# Side-chain choices for a minibinder against a Cellulosilyticum phage protein

The chemical problem at this site was one of mixed character. The target, a phage protein from Cellulosilyticum or possibly one domain of it, presented β-strands on which aromatic and aliphatic side chains lay among histidines and carboxylates, bordered by largely polar loops. A binder had to cover the nonpolar surface while compensating any polar groups it cut off from water.

Target sequence: MINELMIGISQALDATFSDVEIHTDQIKQGLVEPCFFIMLLIPSQEQVLGPRFYRENTFDIHYFPKTDNTSEINDVADKLMNTLEYIKFDGGLLRGTKMHSETVAGVLHFFVDYNFHTIKDTITNPYMEQLKVKGKVRNSE

Starting binder, a helical protein of 81 residues: NEDDFSEEERELRRRIRRLLKQLAVYGYKIEKYAEEFMPDAPQDYSPESLARIRRSLTPEQRAHAESLLAELERLVAELEQ

Backbone model:
């Protein structure tokens, strides 16, 4: 799941920003600017009601600019708002929310959430599940 | 005033700036060094965002940040000699 989110983000960045390297593991000393570095902030999972859980995944997408000017940073931040609006995830699209940016020591930090609900399997009656399978087959069109 | 520095000193300053940028990724901002080595760099952030980043570091990331800080201090000391 988290690795799939990283892949979805990387694919979206690749589609918009050609020739910009994307890093996801650890910042290396030989970093060549410009580049992106994707970091997951603390993921959380909270029980909402019964078997329902809400997973919050806040990403900090760093852009190391080619120049130390605000114009380049603002341009990239604006593009990221559109680029990260939807990413590929779980065979569909997942919407990015709560987008905002900050700049620290000349590095753009673009924050975006990719959150989703999960339901832990609550089917506790295998007999009823077997009946649904048989009924579905007999009722199939 | 970078024009006044030797090539060796300019290279040390470039390495210091790179370390400061990498530390910022981990939510570390060292004000005295940022002011000295990156006076013109864009800055628009909240302290709460940096604190959140620092709380989110894995043990591996925290160890890496500590190694970057140690290297930064070493380079600054070398520059002052």
């Amino acid at each position: 799941m988290i690795n799939e989110l990283m892949i979805g983000i990387s694919q979206a960045l690749d589609a918009t920003f050609s020739d910009v390297e994307i890093h996801t593991d650890q910042i290396k000393q030989g970093l060549v600017e410009p580049c992106f570095f994707i970091m997951l902030l603390i993921p959380s999972q909270e029980q909402v009601l019964g078997p329902r859980f809400y997973r919050e995944n806040t990403f900090d997408i760093h852009y190391f600019p080619k120049t130390d000017n605000t114009s380049e940073i603002n341009d990239v931040a604006d593009k990221l708002m559109n680029t990260l609006e939807y990413i590929k995830f779980d065979g569909g699209l997942l919407r990015g929310t709560k987008m905002h940016s900050e700049t620290v020591a000349g590095v753009l930090h673009f924050f975006v959430d990719y959150n989703f609900h999960t339901i832990k399997d609550t089917i506790t009656n295998p007999y009823m599940e077997q009946l649904k399978v048989k009924g579905k087959v007999r009722n199939s069109e | 005033n970078e024009d006044d520095f030797s090539e060796e000193e300019r290279e040390l300053r470039r390495r210091i700036r790179r370390l400061l940028k990498q530390l910022a990724v981990y939510g570390y901002k060292i004000e005295k060094y940022a002011e000295e080595f990156m006076p013109d760099a864009p800055q628009d952030y909240s302290p709460e965002s940096l604190a959140r980043i620092r709380r989110s570091l894995t043990p591996e990331q925290r160890a890496h940040a500590e190694s970057l800080l140690a290297e930064l201090e070493r380079l600054v000391a070398e520059l002052e000699q």

All structures and effects on binding described here came from computation, not measurement. Each variant carried one mutation in the binder and was compared with its parent, the best design up to that point.

## The strand face and its flank

The first variant had histidine in place of Ser49, a helix 3 residue that hydrogen-bonded to the target's Glu102. It scored far below the parent. The histidine kept that bond and also lay against the target's His100 and Phe111, but the binder's Ile53 lost Phe111, and the backbone of its Ala24 lost a hydrogen bond to the target's His109. The ring probably needed more room than was available, gaining its contacts at the expense of established ones.

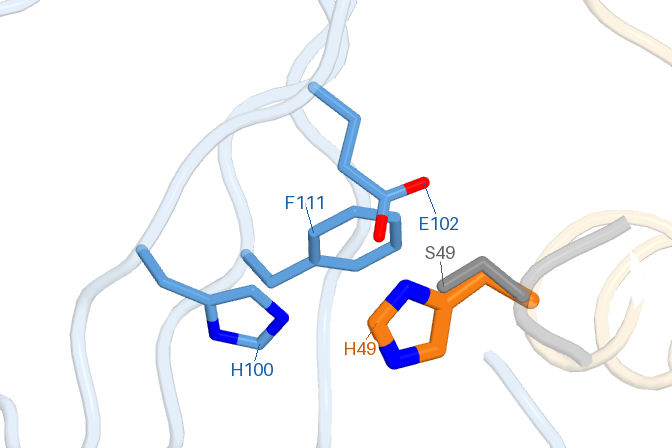
Histidine in place of Ser49 near the target's His100, Glu102 and Phe111, with the old side chain gray, the new one orange and target residues blue, as in all the close-ups. Only one of the repeated predictions is pictured each time, with dashes for its possible hydrogen bonds; the discussion ignores those that don't recur across predictions.

Serine was next tried in place of Ala24. This helix 1 alanine rested on the target's Val104 and bonded to His109 through its backbone. The variant was a better predicted binder and became the parent. Serine preserved those interactions and added a side-chain hydrogen bond to His109. A hydroxyl adds little volume, so it could apparently reach the imidazole without disturbing the fit.

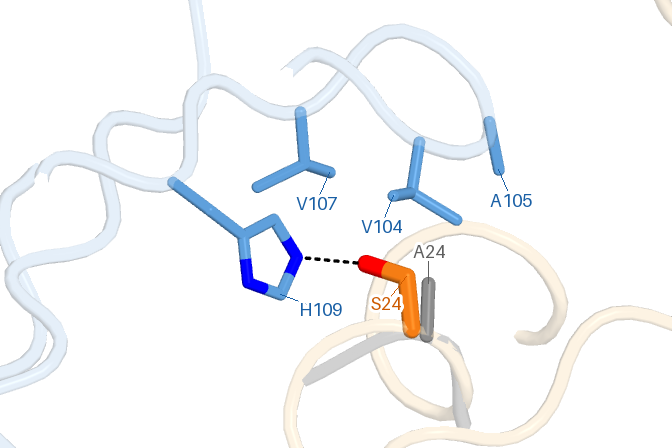
Serine in place of Ala24, beside the target's Val104, Ala105, Val107 and His109.

Further along helix 1, leucine was put in place of Tyr26, which in this parent only grazed the target's Gln26 and Ile27. By the score, the variant was inferior. Leucine made no persistent contact with the target, and the binder's Ser24 exchanged its side-chain bond to His109 for one to the backbone of Val104. The tyrosine may have helped to position the helix, although its own faint contacts did not explain the loss.

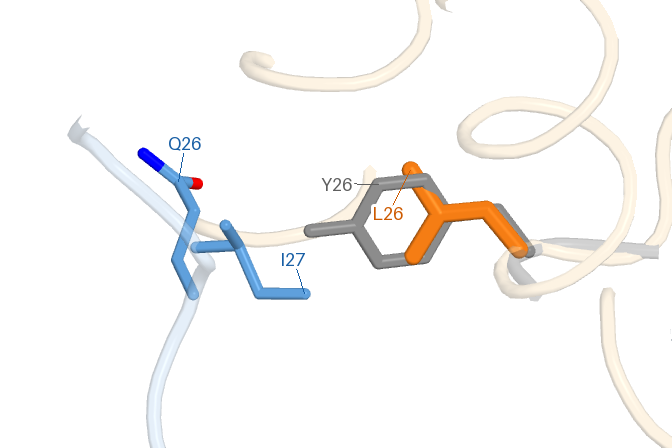
Leucine in place of Tyr26, with the target's Gln26 and Ile27.

The long loop before helix 3 received asparagine in place of Tyr45, whose ring lay over the target's Glu102 and Val104. This variant was a much poorer predicted binder. It could not be placed on the target with confidence, so no new contacts could be assigned. A short polar amide was presumably unable to supply the broad cover of an aromatic ring.

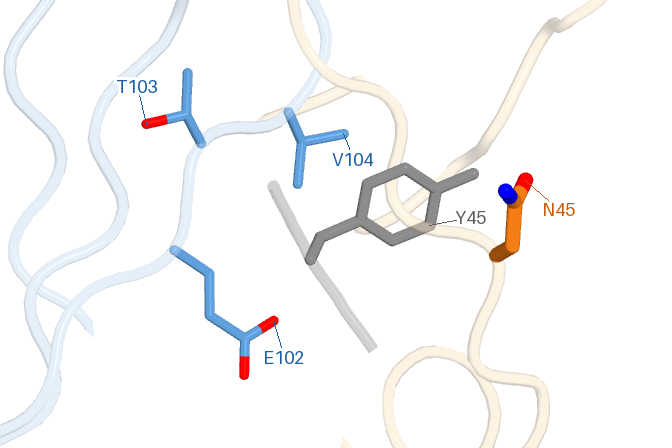
Asparagine in place of Tyr45, laid onto the parent's pose near the target's Glu102, Thr103 and Val104.

Another variant carried phenylalanine in place of Leu50, a helix 3 residue that also touched the target's Val104. It scored below the parent. The phenyl ring reached both Val104 and His109, and the binder's Ser49 gained contact with Phe111, but its Tyr45 came away from Glu102. The added bulk may have crowded the tyrosine on the patch they shared.

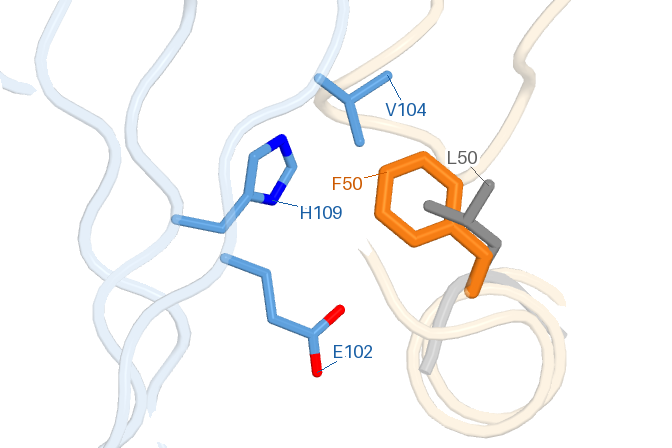
Phenylalanine in place of Leu50, with the target's Glu102, Val104 and His109.

## The middle of helix 1

Leucine was introduced in place of Lys21. The lysine formed salt bridges with the target's Glu33 and Asp68, while its hydrocarbon stem lay along Phe64 and Val107. The variant was greatly inferior by the score, and no reliable binding geometry emerged for it. Leucine could imitate the stem but had neither the reach nor the charge of the whole side chain, which probably left the target's acidic groups without a partner.

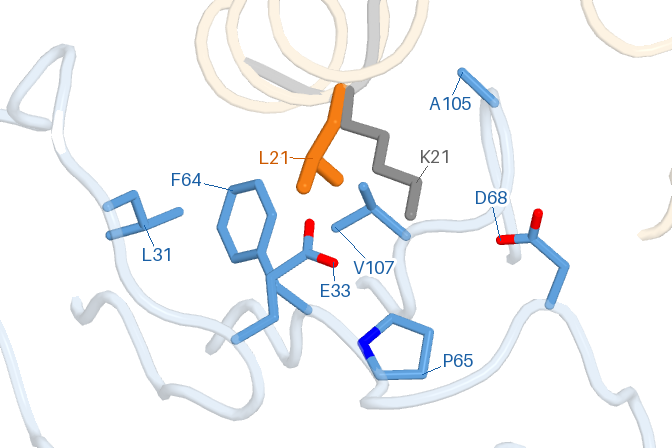
Leucine in place of Lys21, laid onto the parent's pose among the target's Leu31, Glu33, Phe64, Pro65, Asp68, Ala105 and Val107.

The following variant had aspartate in place of Ser24, which touched the target's Val104 and bonded to His109 through both backbone and side chain. It scored far below the parent. Aspartate kept the Val104 contact but no longer bonded to His109 at all. New interactions elsewhere, including a salt bridge from the binder's Arg18 to the target's Glu33, did not compensate. A carboxylate is larger than a hydroxyl and much costlier to strip of water, and either property could have counted against it here.

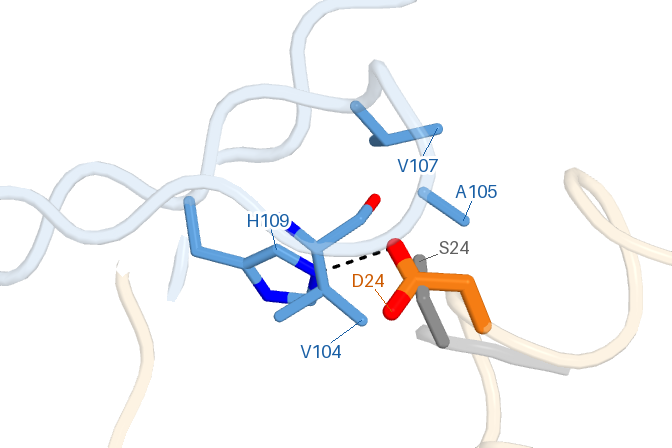
Aspartate in place of Ser24, beside the target's Val104, Ala105, Val107 and His109.

Leucine was then placed at the position of Gln22, which lay against the target's Ile27. The result was a better predicted binder, and it was carried forward with Ser24 as the new parent. Leucine retained Ile27 and extended to the target's Gln29 and Phe64. The binder's Arg18 also settled against the target's Leu31 and bonded to the backbone of Gln29 and Leu31, although Lys21 lost its salt bridge to Glu33. A nonpolar side chain probably suited the space between an isoleucine and a phenylalanine better than an amide did.

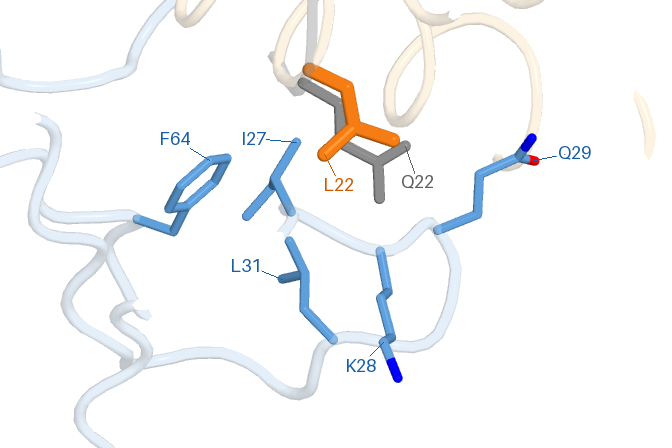
Leucine in place of Gln22, with the target's Ile27, Lys28, Gln29, Leu31 and Phe64.

## The long loop and helices 2 and 4

With leucine in place of Tyr45, the ring covering the target's Glu102 and Val104 was exchanged for a branched aliphatic group. This variant scored below its parent. Leucine touched the same residues and also His109 and Phe111, but the binder's Val25 lost the target's Met39, and its Leu50 lost Val104. The smaller side chain may have sat deeper and shifted its neighbors. Together with the asparagine result, this suggested that nonpolar character mattered at position 45 and that the size or flatness of the ring mattered as well.

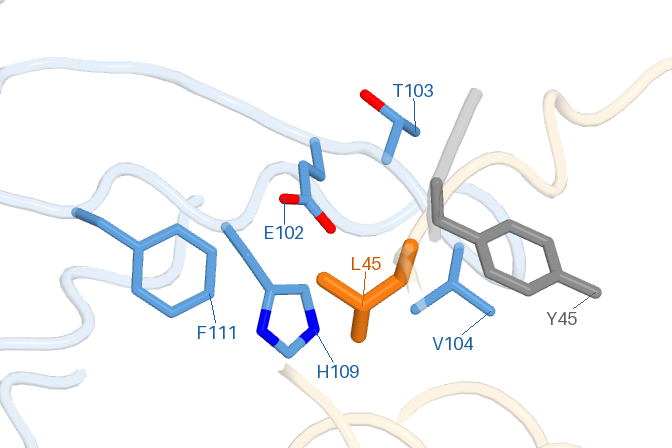
Leucine in place of Tyr45, with the target's Glu102, Thr103, Val104, His109 and Phe111.

In helix 4, arginine was tried in place of Glu66, which had no lasting contact with the target. The variant scored about level with the parent and was not kept. Arginine made no lasting contact either, so the reversed charge was probably too distant to matter.

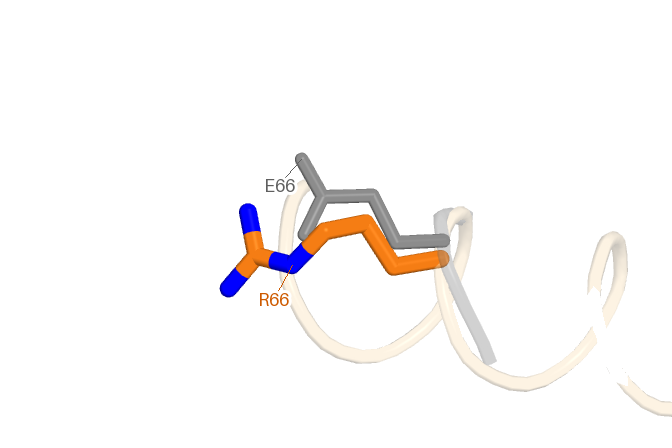
Arginine in place of Glu66, with no target residue close enough to be drawn.

Helix 2 received leucine in place of Ala34, another residue without a steady partner on the target. Predicted binding was essentially unchanged, and the parent was retained. The longer side chain did reach the target's Ala105, but a lone methyl group presumably offered too little surface to bury.

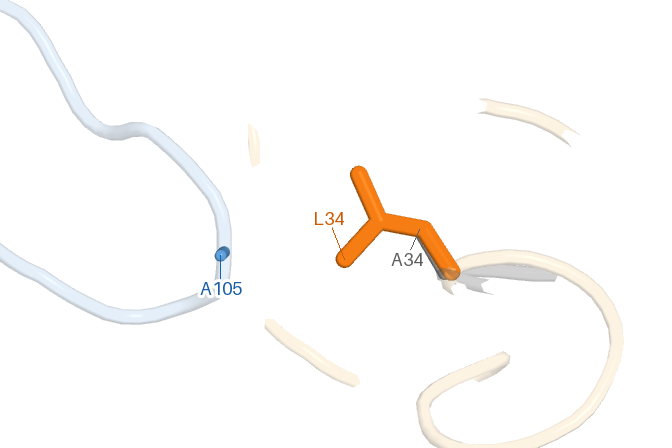
Leucine in place of Ala34, near the target's Ala105.

In the long loop, leucine was put in place of Gln43, which only brushed the target's Thr103. The variant was inferior by the score. Leucine found no stable contact, and the binder's adjacent Pro42 lost the target's Ile73. An unpartnered hydrophobic group may have altered the loop's conformation, which mattered because the flanking residues were hydrogen-bonded, backbone to backbone, with the target.

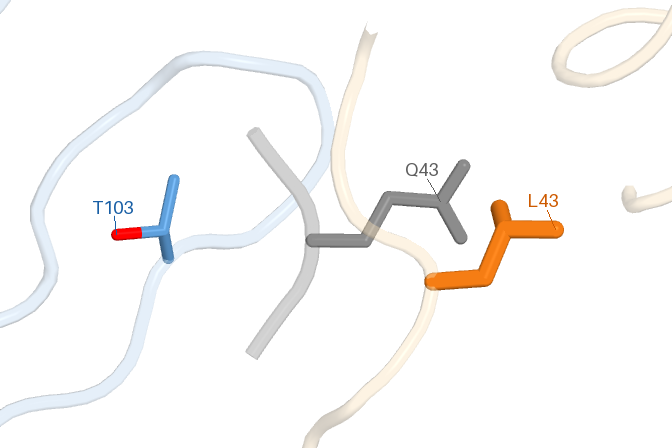
Leucine in place of Gln43, near the target's Thr103.

## Helix 1, its adjoining loop and helix 3

Methionine was tested in place of Ser24, the residue that rested on the target's Val104 and bonded to His109. This variant was a far poorer predicted binder. Methionine lay against Val104 and Ala105 but formed no hydrogen bond to His109. The binder's Lys21 regained the target's Glu33 and its Ala41 met Ala105, without making up the deficit. Since alanine was tolerated, serine was preferred, and both aspartate and methionine scored poorly, limited space was the simplest explanation for the series.

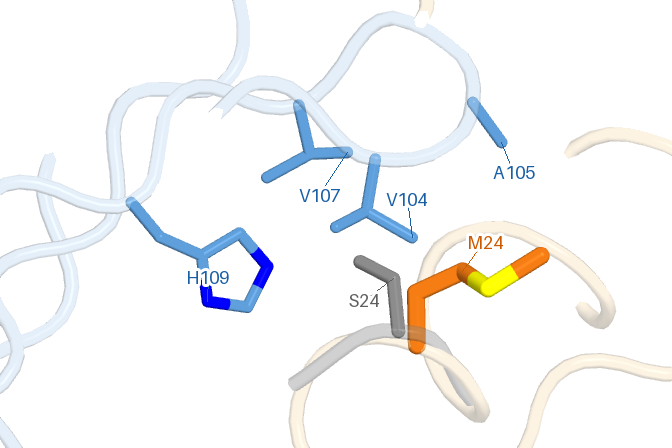
Methionine in place of Ser24, beside the target's Val104, Ala105, Val107 and His109.

The next variant had aspartate in place of Arg18. In the parent, this helix 1 arginine touched the target's Leu31, bonded to the backbone of Gln29 and Leu31, and formed a salt bridge with Glu33. The variant scored much the same as the parent and was not adopted. Aspartate kept only the Leu31 contact and brought a like charge near Glu33, while the binder's Leu19, Leu22 and Tyr26 lost contacts with the same target loop. However, the binder's Lys21 took up Leu31 and the salt bridge to Glu33, which may have offset these losses.

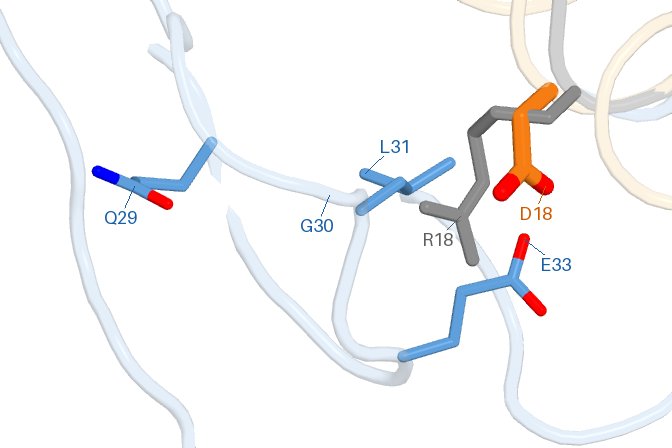
Aspartate in place of Arg18, with the target's Gln29, Gly30, Leu31 and Glu33.

In the loop after helix 1, alanine was introduced in place of Lys29, which leaned on the target's Val104. The variant scored above the parent and succeeded it, now carrying Leu22, Ser24 and Ala29. Alanine itself scarcely reached Val104. The binder's Gln43 now lay against that valine, and the backbone of its Asp44 gained a hydrogen bond to the target's Thr103. In exchange, Leu50 lost Val104 and Ser24 lost its backbone bond to His109. Removing a long, charged side chain from a nonpolar patch may have let the long loop seat more closely.

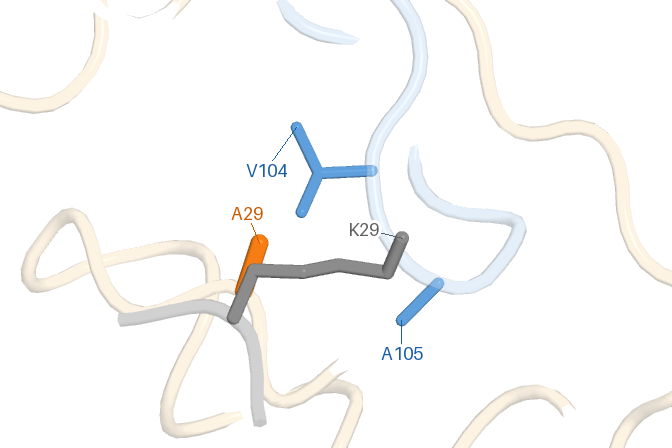
Alanine in place of Lys29, with the target's Val104 and Ala105.

Tyrosine was then tried in place of Leu19, a helix 1 residue touching the target's Gln29. The score hardly distinguished the variant from its parent, which was kept. Tyrosine held the contact and added a hydrogen bond to Gln29, but the binder's Glu71 lost its own bond to that glutamine. The binder's Leu22 also left Phe64, and its Ser56 lost a bond to the backbone of Ile42. Gains and losses apparently cancelled.

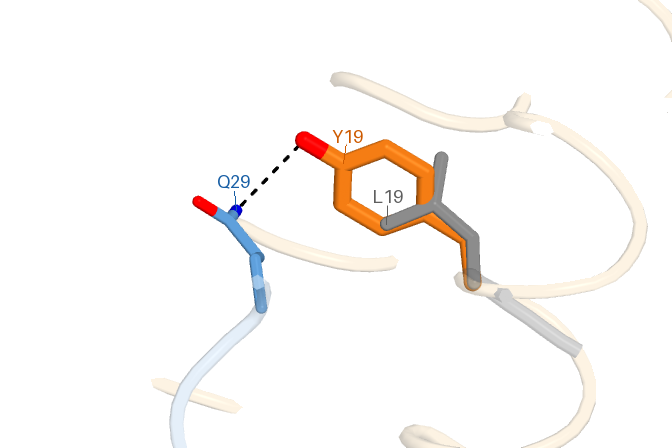
Tyrosine in place of Leu19, beside the target's Gln29.

Helix 3 received lysine in place of Arg55, which made only glancing contact with the target's Ile42. This variant was comparable to the parent by the score and was not carried forward. Lysine was equally marginal, and a new hydrogen bond from the binder's Ser46 to the target's Glu102 brought no evident benefit. Exchanging one cation for another at the rim probably changed little of the chemistry.

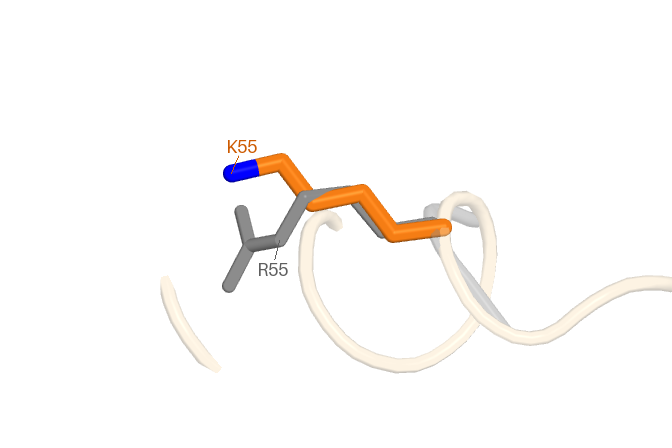
Lysine in place of Arg55, with no target residue close enough to be drawn.

## The interface as a whole

The best design combined leucine in place of Gln22, serine in place of Ala24 and alanine in place of Lys29. It scored far above the starting binder, and its interface was predicted with confidence.

Final sequence: NEDDFSEEERELRRRIRRLLKLLSVYGYAIEKYAEEFMPDAPQDYSPESLARIRRSLTPEQRAHAESLLAELERLVAELEQ

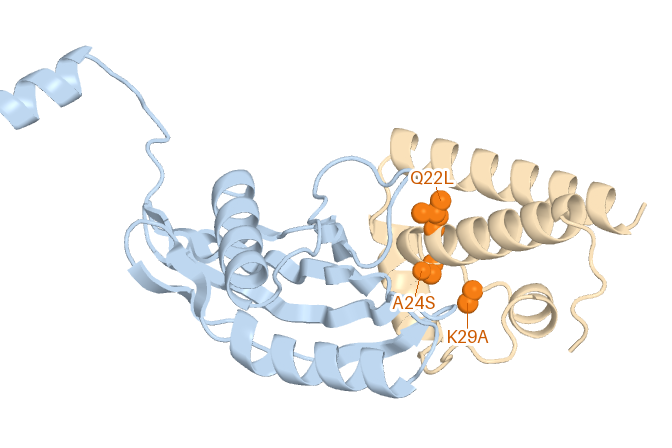
The whole final complex, with the target pale blue, the binder pale orange and the side chains that differ from the start shown as orange spheres.

In helix 1, the predictions favored lysine at position 21, spanning the target's Phe64 and Val107 to reach Asp68, and a nonpolar leucine at 22 against Ile27 and Phe64. Position 24 called for a very small residue, preferably serine bonding to His109. Tyrosine was preferred to leucine at 26, and alanine to lysine at 29. Over the target's Glu102 and Val104, the favored set was tyrosine at 45, a compact serine at 49 and leucine at 50, with glutamine preserved at 43.

Other binder residues contributed to the modelled interface but were never varied. Val25 sat among the target's Phe37, Met39, His62 and Phe64, the backbones of Pro42 and Asp44 paired with Gly106 and Thr103, and Arg52, Ile53 and Ser56 covered the region around Leu41. Positions 18, 19, 34, 55 and 66 were indifferent to the mutations tried.

The predictions disfavored extra bulk at 24, 49 and 50, a carboxylate at 24, loss of the lysine at 21 and loss of the ring at 45. Added hydrophobic surface was favored where it met nonpolar partners and left the surrounding fit largely intact, whereas contacts gained by displacing a neighbor tended to bring no predicted benefit.